User: Which surface of GlcG protein does this antibody Fv cover? These are the starting sequences.

Target: MQTTLNLGEAEARLAIDACVHALKTRGKAGVVAVGDSHGELLALWRTDGCALPPIVIAQNKVYTAARVRGPSGDLGRAAQIDGSDVHYHGDARYVGWDGGAPVIYNGQCIGAVAVSGLSGVEDLEIAHIGITAILNSLDA

Starting design: VH: EVQLQQSGAELVKPGASVKLSCTASGFTKPFRNMHWVKQRPEQGLEWIGRIFTLLDETKYDPKFQGKATITADTSSNTAYLQLSSLTSEDTAVYYCARLYGESYWGQGTTLTVSS VL: DIVLTQSQKFMSTSVGDRVSVTCKASQNVYFDLAWYQQKPGQSPKALIYSATQRASGVPDRFTGSGSGTDFTLTISNVQSEDLAEYFCQQDYSFPWTFGGGTKLEIK

A model of the two together, with the target as the first chain:
């Protein structure tokens, strides 16, 4: 028997609220996704004015970040270096774009947050704002 | 208001052990993590390790494995740092701290190891 | 272990000036970098976490910037009470590590 910590709906709400607030403050539109430690979806929020492709892409960034326990863009960079392809995992839910990152708490991946709809750098920055909101709540 | 209160200065002989304490008060919830940090004037800040009370897990910098033992008493909201086989290299100020996001540091405990 | 290098050990400035303290990580830590202020005889105090997020009660003249391996703490409109040592710290992976510090003197 194995016990692990995992994000719940309350933590997912905190991340969504923080990321959406950041998007609105910057005058941007996007999709925010939060997943558990397996990369399965806990929450998804699409702001008005966002294009459609980010809906699936944000979910795939969460899936990737949780499964590899690293930022989703690192998977793509590693594939580029090795001359390989992210889809060699045999799983269409993997993506190699920046914007998703794992929630690491005490050395353990307990979930992931991702943003899609902006540049990869800005997507990742906003995802980290959501991760910070979660981590602050866990140690209060 | 919120406070990490550390035990008082210690003067100990080489070869002895010492146990330093850190009590959290004024927080809305008991601590889940407590970190310990060593500071020597010319050597800066060194992370010793942390205790995670939810899983009763400790993590140490390899340099402090066998030297330091971090424990907690959740009923008193108190963390402890035990240092064994003391040498002059253990003379330092020791801080407890909560380091995620907003940080909170204790006032420090001066440990002097002298013959 | 991730080494954090603060190349400037001492800096001197005047009230009203703008000063920047730098920190370079030996590997990518993304946004997992904090900045601390330690005044003489006191415990460290958080200024910045997550590379850019100002801690509660910290004046807005303190700003953090950067990501990845290169980080900067900028103090605009320096005040006499800013006399302190400034440390960076990474919380990306254990063991957590600190920079060597930068002592700021106010003329």

Model: It covers the target's last helix and tail, from L124 to A140, and a neighboring strand and loop around Y105 and N106. Binder residues carry HC or LC for heavy or light chain, while unprefixed residues are the target's; numbering is sequential along each chain. All structures and binding outcomes here are computed predictions, not measurements.

User: The first round is HC R32F/F52N. HC R32 hydrogen-bonds to the L138 backbone, and HC F52 rests against L5, Y105 and N106. How would this change engagement with the target?

Model: Predicted engagement weakens greatly, so the start remains the working design. No reliable pose emerges. Losing the aromatic contact may matter, but either edit could be responsible.

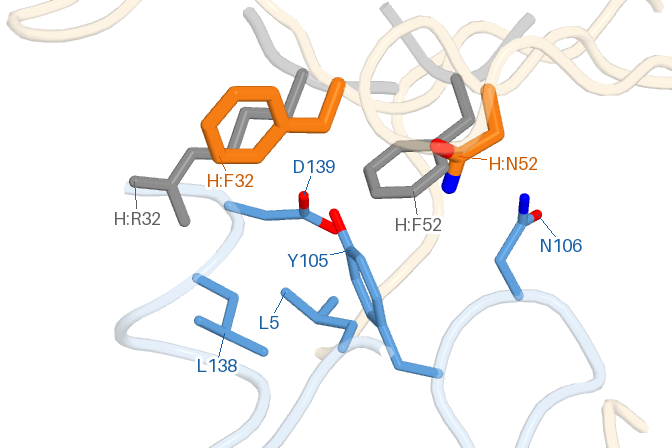
HC R32F/F52N near target L5, Y105, N106 and L138, with old side chains gray, new ones orange and target residues blue. In every panel, a dashed line is a polar contact in that particular model; only those that persist from model to model count as bonds in the text.

User: HC Y100 touches Y105, L135 and D139 and bonds to the N106 backbone; LC F94 touches N106. With HC Y100I/LC F94Y, is binding tightened or loosened?

Model: Tightened, by the look of the prediction, and both edits carry forward. HC I100 keeps the packing without the bond, while LC Y94 only grazes N106. Elsewhere, HC L54 meets L5 and LC Y49 bonds to N136. A smaller hydrophobic residue seems sufficient at HC 100.

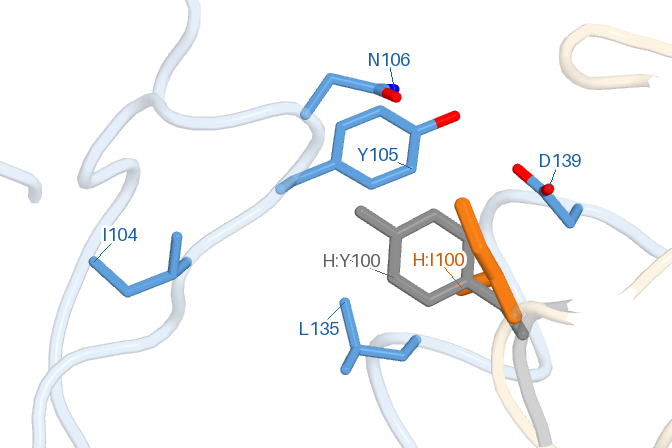
HC Y100I beside target Y105, N106, L135 and D139.

User: The HC E102 backbone bonds to N136, and LC D32 skims H128. Is binding gained or reduced with HC E102D/LC D32M?

Model: Reduced in the model, so neither stays. LC M32 settles against H128, but HC D102 loses the N136 bond, HC R32 releases L138, and HC I100 leaves Y105 and D139. The HC losses probably outweigh the new contacts.

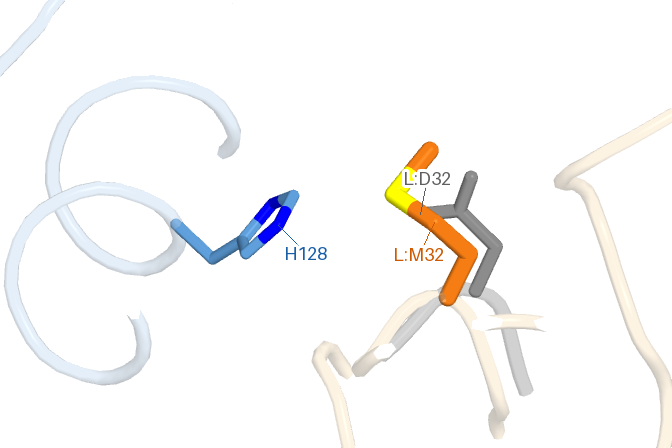
LC D32M beside target H128.

User: LC Q53 lies against I129. How would LC Q53F change engagement?

Model: It strengthens predicted engagement and joins the working design. The ring covers both I129 and T132, and LC Y49 packs against N136, although contacts with L135 and E125 lapse elsewhere. Phenylalanine likely suits the helix's exposed nonpolar groups better than an amide does.

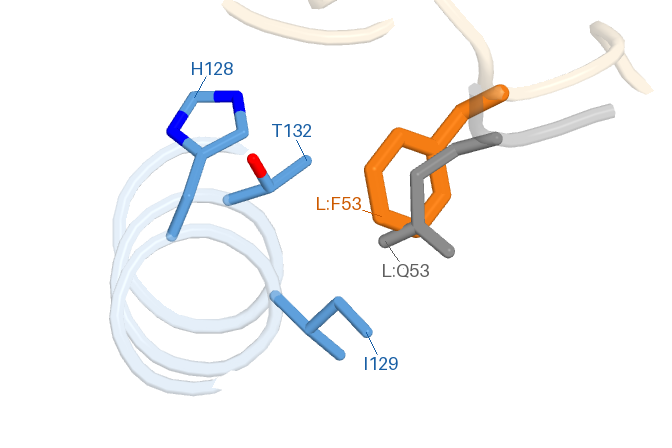
LC Q53F beside target H128, I129 and T132.

User: HC R32 still bonds to the L138 backbone, while HC L55 brushes T3 and Q108. Does HC R32Y/L55H tighten or loosen binding?

Model: It loosens modelled binding considerably and is dropped. HC Y32 lies against Y105, and HC H55 hardly reaches T3. Despite new tail contacts elsewhere, losing the L138 bond and HC I100's contact with D139 may be costly.

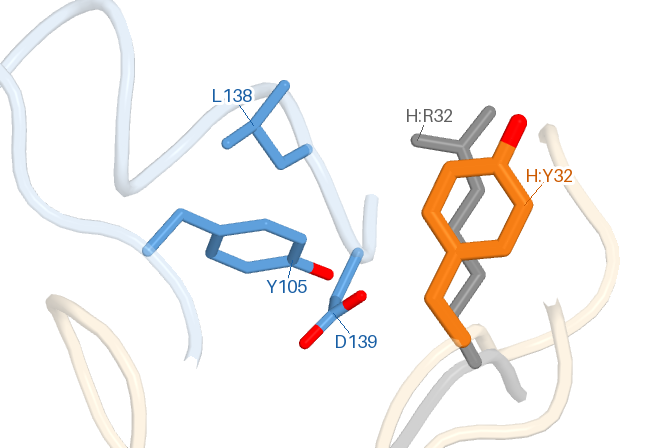
HC R32Y near target Y105, L138 and D139.

User: HC R32N/HC E102K/LC F53E replaces residues contacting L138, N136 and the I129–T132 patch, respectively. Is binding gained or reduced?

Model: Sharply reduced, the prediction says, so the working design stands. HC N32 bonds to Y105 instead, and HC K102 keeps its backbone bond to N136. LC E53 scarcely touches I129; a charge plausibly suits that nonpolar patch poorly, though its effect isn't isolated.

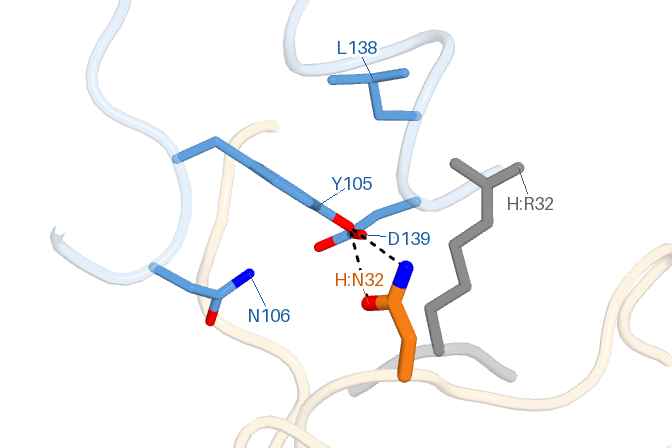
HC R32N near target Y105, N106, L138 and D139.

User: HC F52 covers L5, Y105 and N106, and HC R98 bonds to the D139 backbone. How would HC F52S/R98E change engagement?

Model: Expected engagement falls steeply, and the pair is discarded. There is no dependable pose to inspect, but serine removes a broad packing surface, and glutamate might repel the acidic D139.

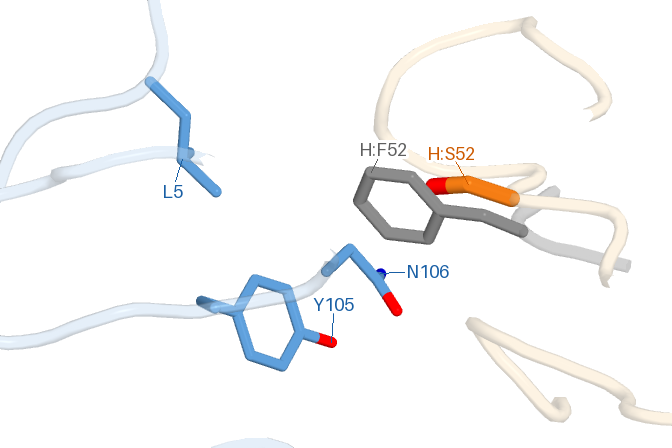
HC F52S near target L5, Y105 and N106.

User: HC R98Y/LC F31H replaces that same arginine and a ring resting on H128. Is binding tightened or loosened?

Model: Much loosened in the prediction, so neither is kept. The binder cannot be placed confidently, leaving no contacts to explain the result.

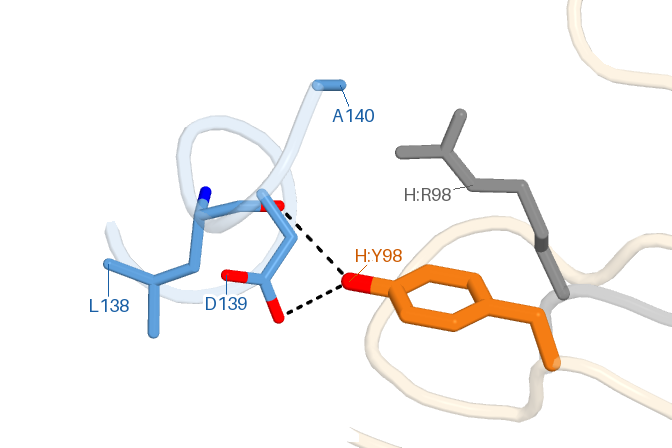
HC R98Y near target L138, D139 and A140.

User: HC R50 touches and bonds to N106; LC Y30 touches P71 and bonds to D74. Is binding gained or reduced with HC R50N/LC Y30L?

Model: Gained, as modelled, and both enter the working design. HC N50 only brushes N106, while LC L30 spans P71 and P102. LC S50 and LC F53 also gain contacts with H128. A nonpolar fit against the prolines may help offset the lost hydrogen bonds.

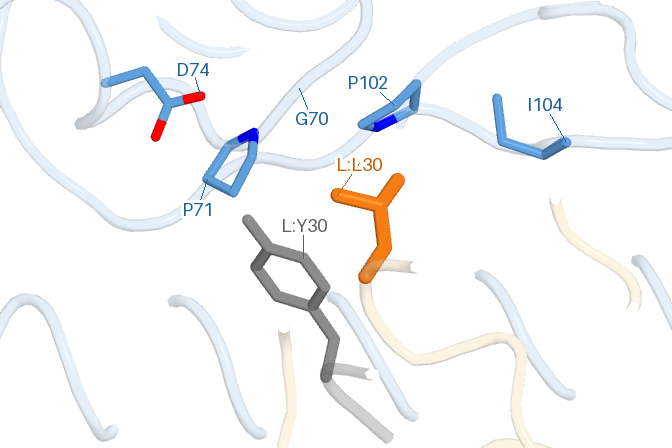
LC Y30L among target P71, D74, P102 and I104.

User: HC L55 now sits against L5. How would HC L55F change engagement?

Model: It weakens predicted engagement, so leucine stays. The ring reaches T3, T4 and L5, but LC L30 loses P102, LC S50 loses a bond to H128, and HC K29 leaves A140. Extra bulk at this edge may shift the whole binder.

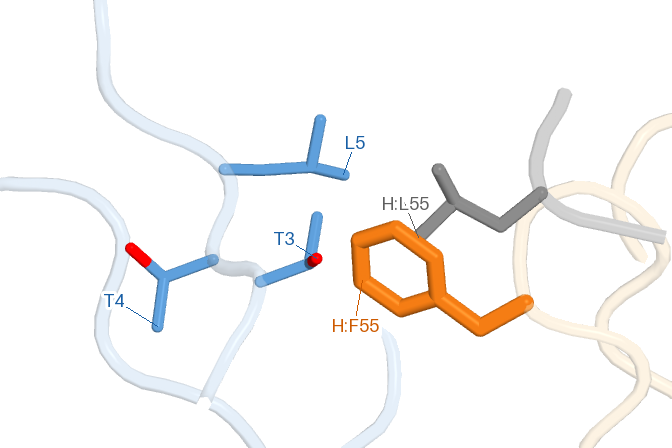
HC L55F beside target T3, T4 and L5.

User: HC N50 grazes N106, and LC F31 lies on L124 and H128. With HC N50L/LC F31I, is binding tightened or loosened?

Model: Greatly loosened, going by the model, and both are dropped. No trustworthy pose results. The helix may prefer a flat ring at LC 31, but the HC edit could equally be responsible.

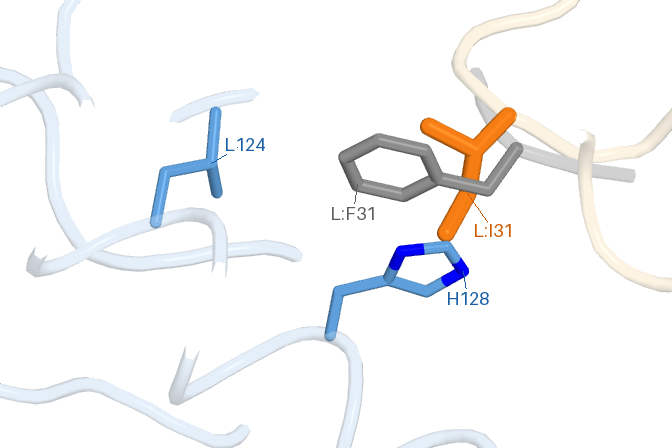
LC F31I near target L124 and H128, with the variant laid onto the earlier design's pose.

User: LC S50 bonds to H128 and T132, and LC Y92 rests on I104. Is binding gained or reduced with LC S50L/Y92F?

Model: Predicted binding is heavily reduced, leaving the working design unchanged. LC L50 touches T132 and L135 and keeps a backbone bond to H128; LC F92 retains I104 and adds a backbone bond to R69. Leucine cannot make serine's side-chain hydrogen bonds, which may explain the loss.

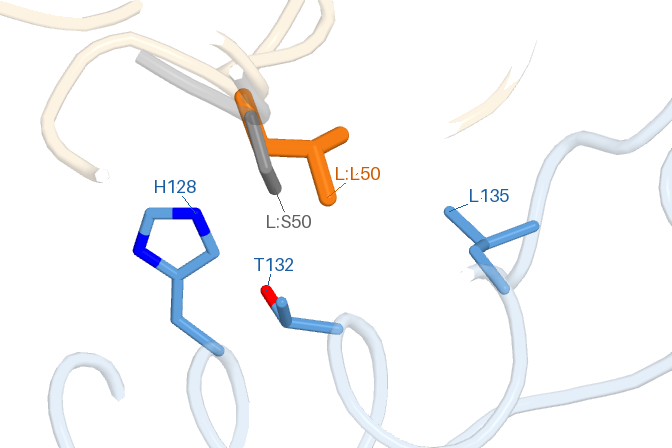
LC S50L beside target H128, T132 and L135.

User: LC F31 contacts L124 and H128, LC Y92 contacts I104, and LC Y94 contacts N106. How would LC F31W/Y92P/Y94F change engagement?

Model: It greatly weakens computed engagement, and none carries forward. LC W31 adds A101 and LC F94 adds G107, but LC P92 nearly loses I104, and HC N33 loses its bonds to N106 and D139. Proline may reshape the loop, or tryptophan may displace the binder.

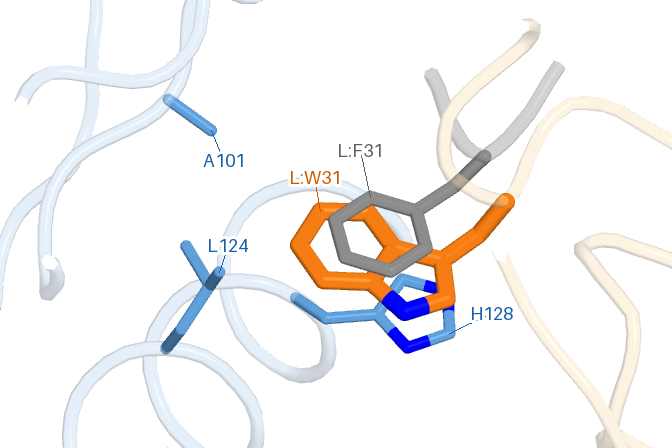
LC F31W beside target A101, L124 and H128.

User: HC I100 touches Y105 and D139, LC D32 skims I104 and L135, and LC S50 bonds to H128 and T132. Does HC I100V/LC D32N/LC S50Q tighten or loosen binding?

Model: It tightens predicted binding, and all three are kept. HC V100 holds the same partners, and LC N32 bonds to the I104 backbone. LC Q50 gives up the T132 bond but keeps those to H128 while packing against T132 and L135. The amides may help by combining close fit with hydrogen bonding, though this round isolates neither.

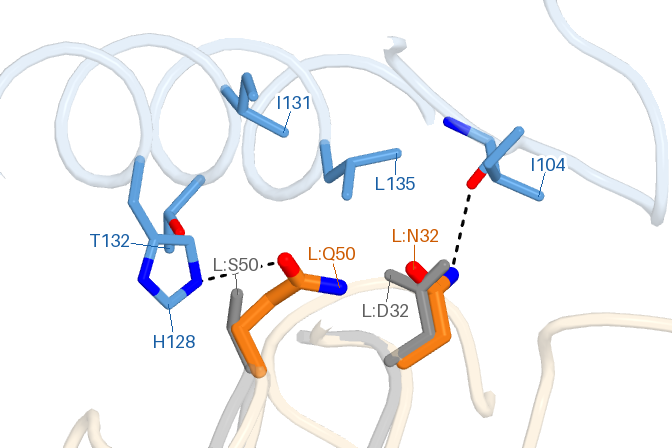
LC D32N/S50Q among target I104, H128, T132 and L135.

User: LC L30 now touches P71, P102 and I104; framework residue LC Y49 lies against T132 and bonds to N136. Is binding gained or reduced with LC L30Y/Y49G?

Model: Much reduced in the model, so both are rejected. LC Y30 reaches only G70 and P71, LC G49 makes no lasting contact, and LC N32 and LC Q50 each lose a bond. Removing the framework ring probably takes support from the helix interface, although the LC 30 reversal may contribute.

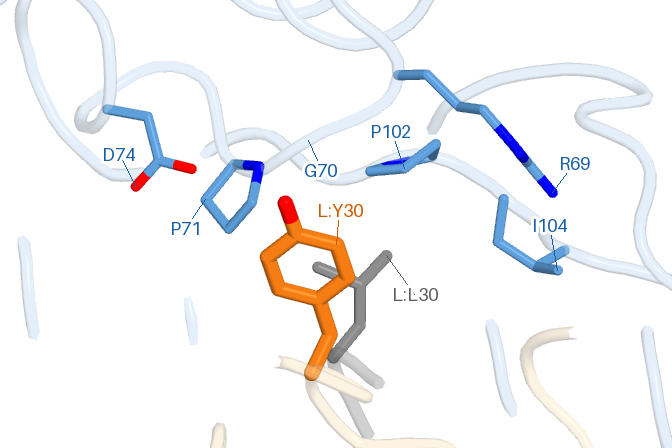
LC L30Y near target G70, P71, P102 and I104.

User: Which design comes out best overall?

Model: The working design carrying HC R50N/Y100V and LC Y30L/D32N/S50Q/Q53F/F94Y. It is predicted to bind far better than the start, with a confidently modelled interface.

Final design: VH: EVQLQQSGAELVKPGASVKLSCTASGFTKPFRNMHWVKQRPEQGLEWIGNIFTLLDETKYDPKFQGKATITADTSSNTAYLQLSSLTSEDTAVYYCARLVGESYWGQGTTLTVSS VL: DIVLTQSQKFMSTSVGDRVSVTCKASQNVLFNLAWYQQKPGQSPKALIYQATFRASGVPDRFTGSGSGTDFTLTISNVQSEDLAEYFCQQDYSYPWTFGGGTKLEIK

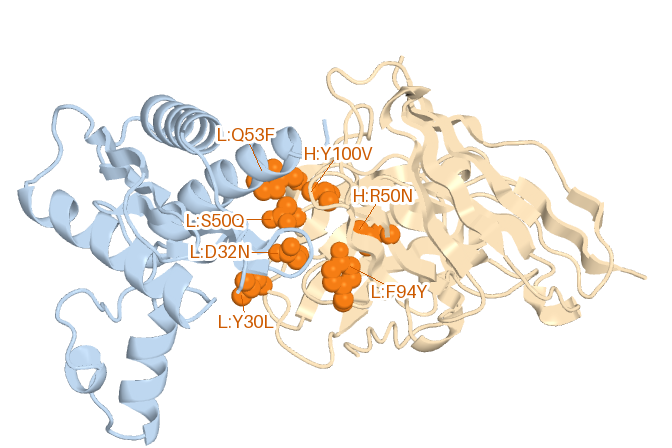
The final complex, with the target pale blue, the binder pale orange and side chains that differ from the start as orange spheres.

User: What does this target want from a binder?

Model: Along the helix, the predictions favor aromatic rings at LC 31, 49 and 53, with a polar side chain at LC 50 that bonds to H128. Around P71, P102 and I104, they favor leucine at LC 30, asparagine at LC 32 and tyrosine at LC 92. Around Y105 and D139, they favor hydrogen bonds from HC N33 and HC R98, a ring at HC 52 and a compact hydrophobic residue at HC 100.

They discourage extra bulk at HC 55, charge at LC 53 and stripping LC 49. Every round replacing HC R32, HC F52, HC R98 or LC F31 also fares far worse. Only LC Q53F and HC L55F appear alone, so the other preferences are inferred from combined edits.